# Fitting a minibinder to a bacterial phosphoribosyltransferase

This site on a bacterial phosphoribosyltransferase mixes aromatic and aliphatic side chains with charged groups and exposed loop backbone. A binder has to cover the oily surfaces without stranding the polar groups between them, which lose their contact with water when buried.

Target sequence: MSVLPCVYHNLLRYDTLTFNDGLSAAFTVGFRLEDRPEDTWSARFTRSKFDPDEASTEGAARLMAHAARILVGGLGLDPGRTVFAPALRSSETIAEKDGVLALRASRCAGDCRYQPDLLQKEPHLPTGRGGLYPEFRSLLVEDADYRSASTDAETVFIVDDFIATGKTMSLAATAILERNPNTTVYGLALAKPEWHNLMLDWHDVDLTNDHIPADWSSIWSTSE

The starting binder has 63 residues and three helices: SLSEYANNSDVRRIIYRIARDVVEAQREGETALVDAILAIVDEVIGGEPALMDLFRRNLELLQ

Folding the sequences together gives this model.
């Protein structure tokens, strides 16, 4: 059984995920509707994750920055006591120099703090062809030990491109709270994979991206 | 035990997608990919009868 998110200033707020220990809440901009690949937002999120180019990478960063500004303002957070940190740090990943999503969010949300080294974990152990189905593999097995550095922040946003089941965010949030027990931890991503209606036997409504204002397309793309 | 997740929408969506990928790979003759996917399924849910039943039912429906 799944609990639907609520709309929070045109974002989606999840008080419950399949795995959400340690999280006060999670937020996404939208859904990636797996049974509606023609949905404009779902196509954008898919492109930015699985076949990125410079335009989709920049559009994702702009959208994340916009969401971060909304959340810092809407939750009444002090930017000087708010940290944005990427969900993953791995020595085996070719590192993007700036952690585009987390850095962009911190700077555009009123110069919040960016702490790229907040979370550390051991590399994932891939199976077969380059780690197929990481969200499936994480269902039954913890795939990494997470640890956290110290922070004096009141609030931490763990930033990723997608929240699937919440497992990664939950493990990261638990590690943060173990080291920093007085911190409030939120998850923040662009999208969550969902179905519009293929498996909605227990949902009262079809899931859509209609909560996203039409003019937010200009945040993602600067030209038509 | 993950048997309670057989009704969870995230778990059902993930297992359905994997079953669809197996059927599509079989239709394309990608036998190495099929074997790799099935090995992953066995590794993760092979000890979970309710989830394996869900996976098998999805395979039957998609063929």

All structures and binding changes here are computed, not measured: a model predicts each interface and then judges it. Each mutant is compared with the baseline, the best design so far, and its mutations are kept only if it becomes the new baseline.

## 1. D10P and I40V

This pair is predicted to impair binding severely. In the baseline, binder D10 forms a hydrogen bond with target T18 and a salt bridge with target K192, while binder I40 rests against target L132, F136 and R137.

The mutant cannot be placed reliably, so any explanation is an inference. Proline removes the charge and may strain the first helix, and valine offers less nonpolar surface.

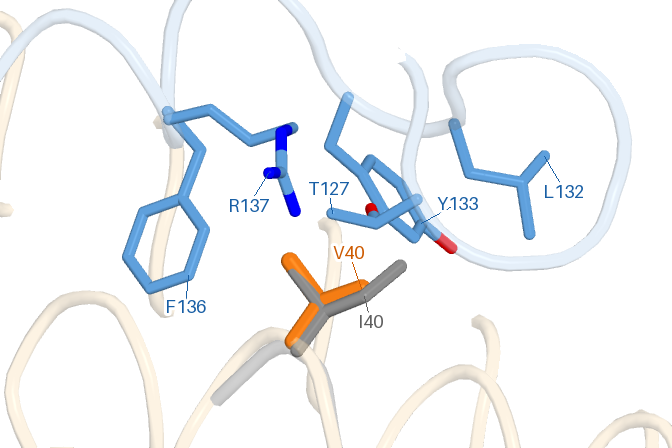
I40V, overlaid on the earlier design's pose near target L132, F136 and R137, with the old side chain gray, the new one orange and target residues blue. Each close-up shows one of several predicted models, with close polar atoms joined by dashes; a bond that most other predictions lack is treated as absent in the text.

## 2. N7E, D10E, R12E and L33M

Predicted binding is greatly impaired, and no dependable bound arrangement emerges. D10E keeps its charge but lengthens the side chain, possibly spoiling the fit to target T18 and K192. R12E reverses a charge beside target W202. Binder N7 and L33 originally make a backbone hydrogen bond to target M1 and a faint contact with target L132, respectively. No single mutation can be blamed.

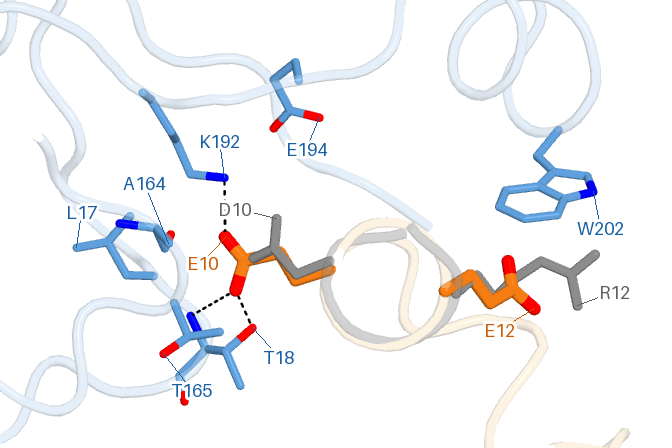
D10E and R12E with target T18, K192, E194 and W202.

## 3. N7S, S9N, R13G and I45F

Together, these mutations are predicted to impair binding. Glycine gives up binder R13's salt bridges to target E34 and E135 and its hydrogen bond to the backbone of target P193, and it may also loosen the helix. Binder positions 7 and 9 lose hydrogen bonds to target M1 and S2, while F45 keeps isoleucine's contact with target F136. The combined polar losses plausibly explain the decline.

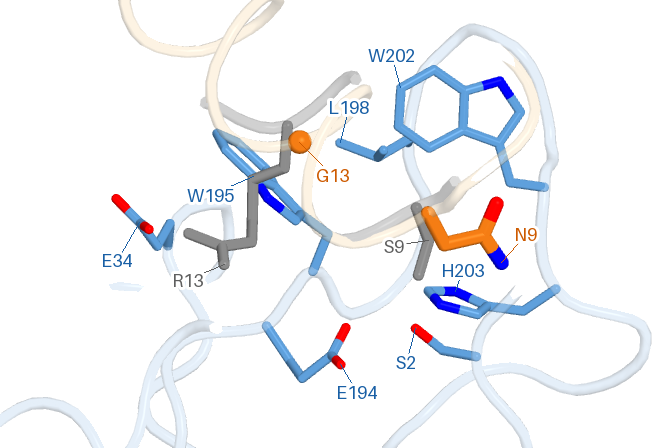
R13G and S9N with target S2, E34, W195 and W202.

## 4. S9P, Y16F, I18V and E28R

The model predicts impaired binding. Binder P9 touches target S2 and H203 but lacks serine's hydrogen bonds to S2, a possible cause. Binder F16 retains target W195 and adds L198, V18 still meets target Y133 and F136, and position 28 stays off the interface. Keeping those nonpolar contacts is apparently not enough.

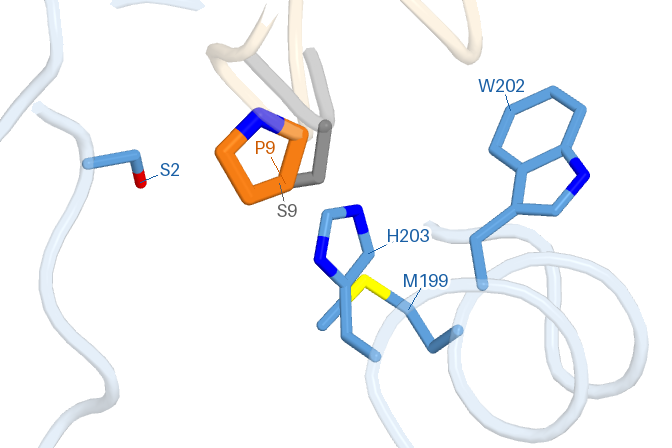
S9P beside target S2, W202 and H203.

## 5. R12W and E48D

A large impairment of binding is predicted. In the baseline, binder R12 lies against target W202, and binder E48 only grazes target L140. A rigid indole may not fit where flexible arginine does, but the mutant's placement is too uncertain to confirm this.

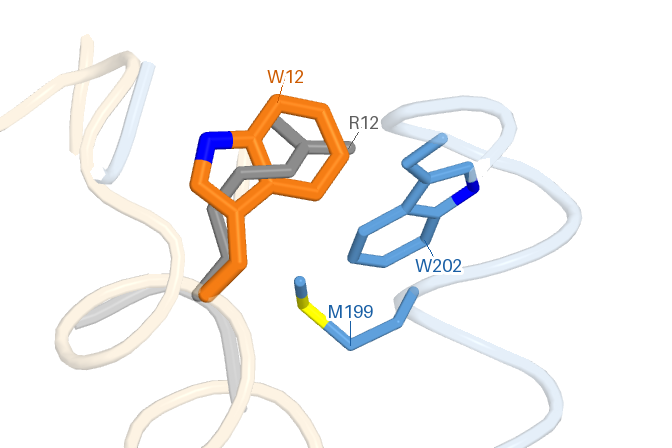
R12W near target M199 and W202.

## 6. I40E and L54V

This mutant is predicted to improve binding and becomes the baseline. Where binder I40 offered only nonpolar contact, E40 hydrogen-bonds to the backbone of target L132 and Y133 and forms a salt bridge with target R137. A carboxylate suits such a spot because exposed backbone NH groups need acceptors.

Binder position 54 has no lasting target contact before or after, so I40E is the likelier contributor, although it is not tested alone.

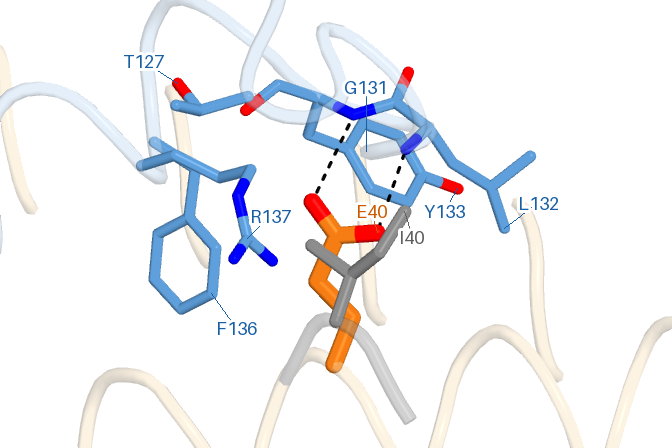
I40E with target G131, L132, Y133 and R137.

## 7. R13V and D21L

These two mutations impair predicted binding. Binder V13 sits against target W195 and W202, giving up arginine's salt bridges to target E34 and E135. Binder L21 still touches target Y133 but cannot hydrogen-bond to it as aspartate did. Either polar loss could matter.

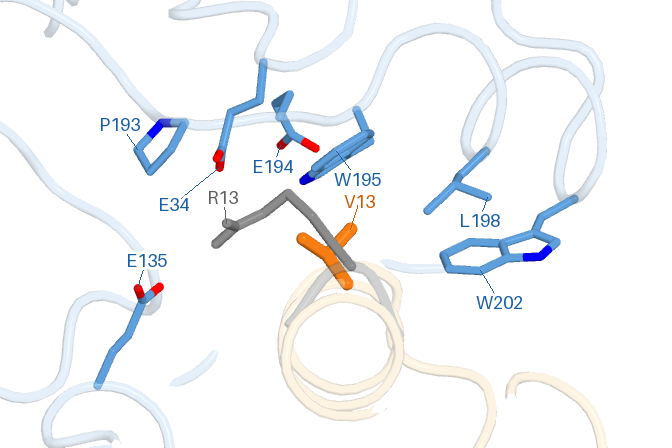
R13V among target E34, E135, W195 and W202.

## 8. D10Q and L33M

Binding is predicted to be sharply impaired, and the mutant's position on the target is unresolved. Glutamine can form hydrogen bonds, but it is longer than aspartate and cannot replace the salt bridge to target K192. Since binder L33 only brushes target L132, D10Q is the stronger suspect, though L33M also appears in the poorly performing second mutant.

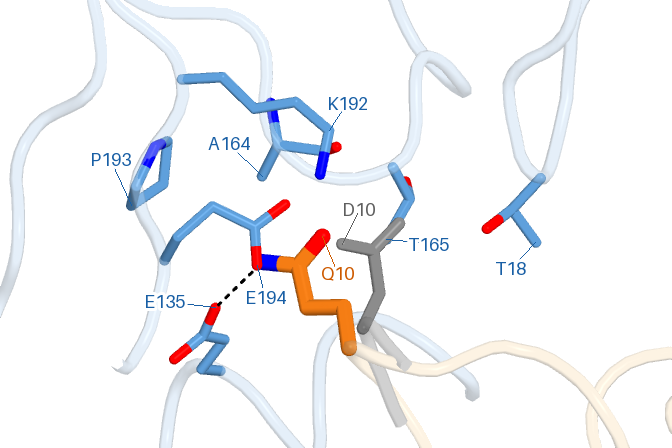
D10Q near target T18, T165 and K192.

## 9. S3D, E4Q, R13V and L62F

Predicted binding improves, and all four mutations enter the baseline. Binder V13 again trades salt bridges for contact with target W195 and W202, while binder S9 gains contact with target W202 and a hydrogen bond to target H203. The other mutated positions make no persistent target contact.

R13 is therefore dispensable in this setting. The contrast with mutant 7 suggests that D21L was costly there, although the three other mutations here could be compensating for valine.

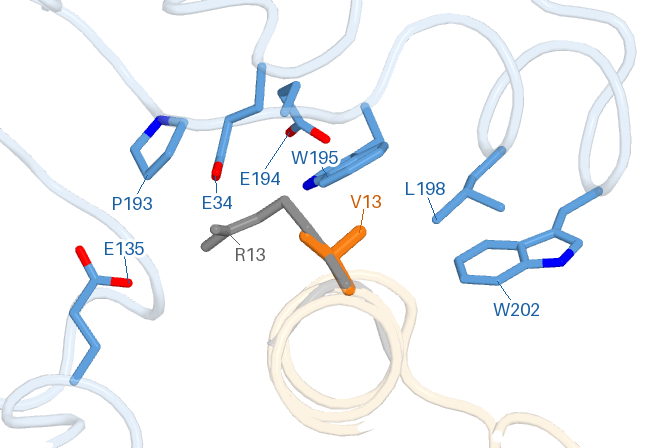
R13V with target P193, E194, W195 and W202.

## 10. R12K and E40D

The prediction is a major impairment of binding, even though both charges are preserved. Binder K12 keeps the contact with target W202. Binder D40 forms a salt bridge with target R137 but loses glutamate's hydrogen bonds to the backbone of target L132 and Y133. Aspartate is one methylene shorter and probably cannot reach that loop.

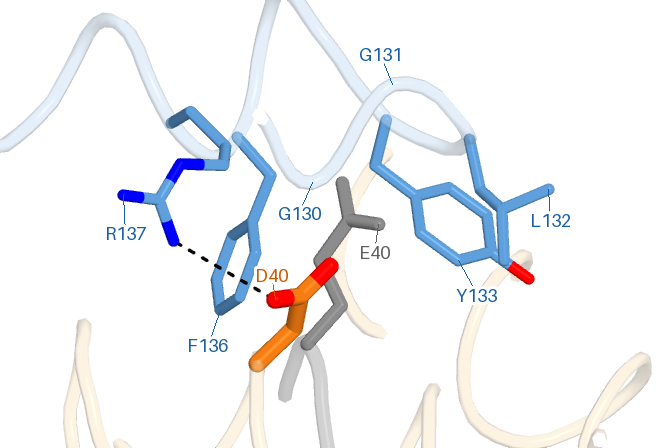
E40D beside target L132, Y133 and R137.

## 11. I14M and I18F

This pair is expected to impair binding strongly. Binder M14 keeps target E135 and F136 and also reaches L139 and T165, while binder F18 retains target Y133 and F136. Elsewhere, binder S9 and D10 lose packing against target W202 and T18. The longer or bulkier side chains may shift the helix, so touching more residues need not mean a better fit.

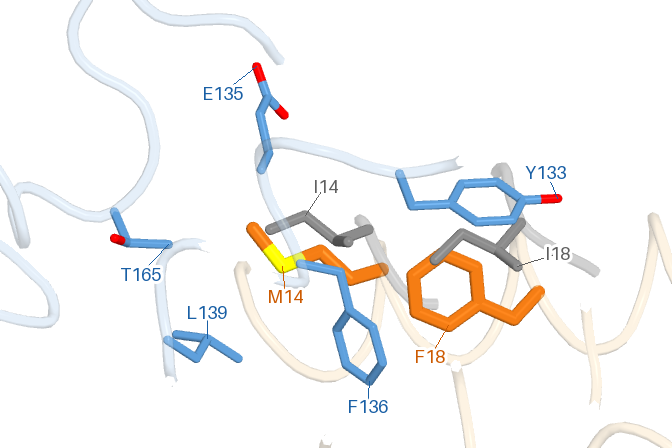
I14M and I18F with target Y133, E135, F136 and L139.

## 12. L59Q and E60A

The model predicts improved binding, so both mutations are carried forward. They lie in the binder's third helix, and neither position engages the target consistently before or after. The contacts do not explain this gain.

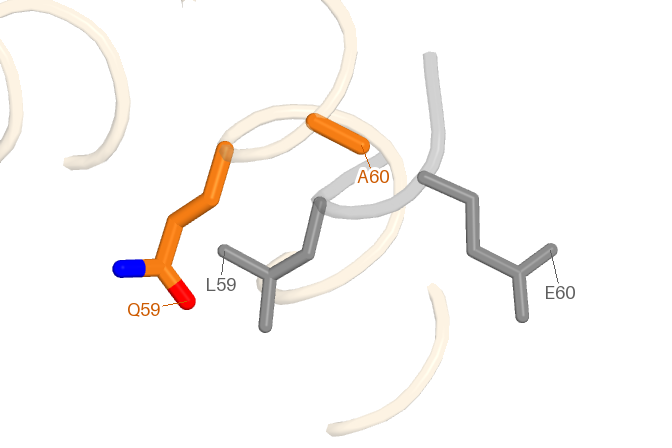
L59Q and E60A, with no target residue close enough to be drawn.

## 13. N7I, V11I, Y16H and I18Q

These mutations are predicted to impair binding heavily, leaving no trustworthy model of the complex. In the baseline, binder I18 lies against target Y133 and F136, and binder Y16 against target W195 and L198. More polar replacements may suit these oily surfaces poorly. The changes at binder V11, beside target L139, and N7, at the edge of target W202, could also contribute.

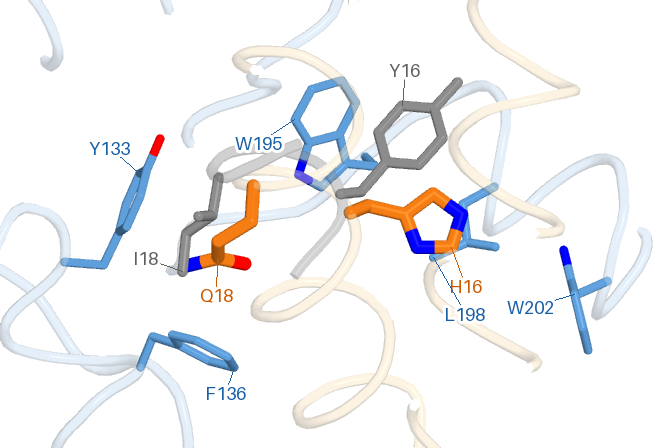
Y16H and I18Q near target Y133, F136, W195 and L198.

## 14. Y5F and R12L

Predicted binding is essentially unchanged, and the baseline stays. Binder F5 keeps contact with target T18 and F19, as binder L12 does with target W202. This suggests that neither the tyrosine hydroxyl nor the arginine charge is essential.

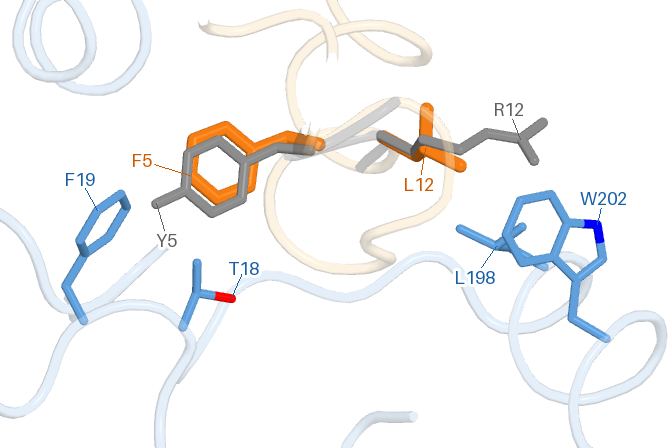
Y5F and R12L with target T18, F19 and W202.

## 15. D10S, I14V, R17Y and L33N

Severely impaired binding is predicted for this combination. Binder S10 touches target W195 instead of bonding to T18 and K192, and binder Y17 loses arginine's salt bridge to target E34. Binder V14 keeps its partners, while N33 loses a marginal contact. Binder Y16 and R20 also part from target W195, hinting that the helix shifts without its polar anchors.

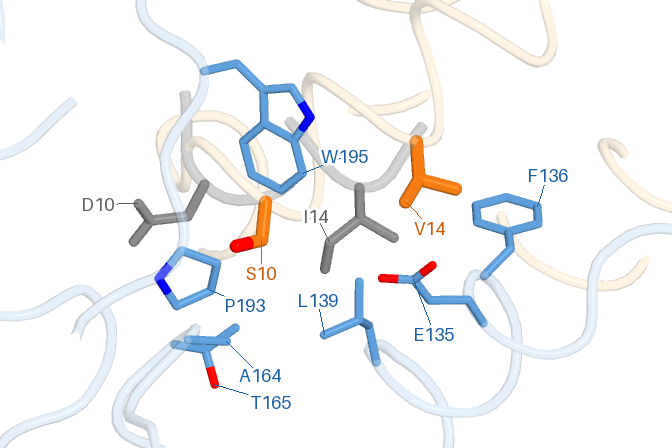
D10S and I14V with target E135, F136, T165 and W195.

## The final design

The best design is mutant 12, which carries S3D, E4Q, R13V, I40E, L54V, L59Q, E60A and L62F. It is predicted to bind far better than the start, and its interface is modelled with confidence.

Final sequence: SLDQYANNSDVRVIIYRIARDVVEAQREGETALVDAILAEVDEVIGGEPALMDVFRRNQALFQ

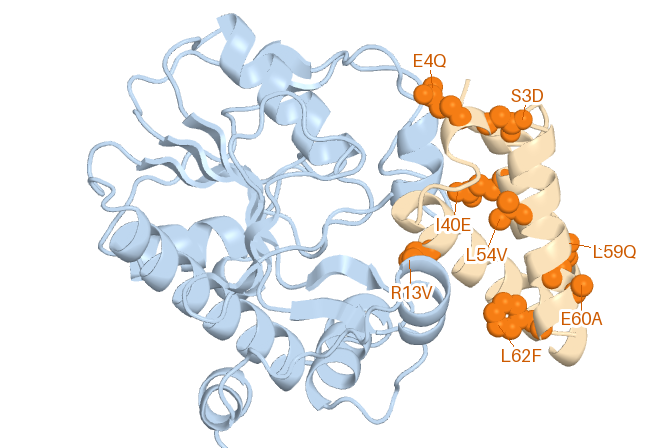
The final complex, with the target pale blue, the binder pale orange and side chains that differ from the start as orange spheres.

## What this target wants

The predictions favor precisely placed polar groups around a snug nonpolar center, though all the evidence comes from combined mutations. They favor aspartate at binder position 10 for target T18 and K192, and glutamate at 40 for the backbone of target L132 and Y133. Binder S9, R17 and D21 appear worth keeping for their bonds to target S2, E34 and Y133, respectively.

Isoleucines at binder positions 14 and 18 suit the surface around target F136, while V13 and Y16 cover target W195. Position 12 appears to accept arginine or leucine against target W202.

The predictions argue against replacing binder D10, shortening E40, enlarging positions 14 and 18 together, or putting proline or glycine early in the first helix. Preserving a charge is no guarantee, because side-chain reach appears to matter too.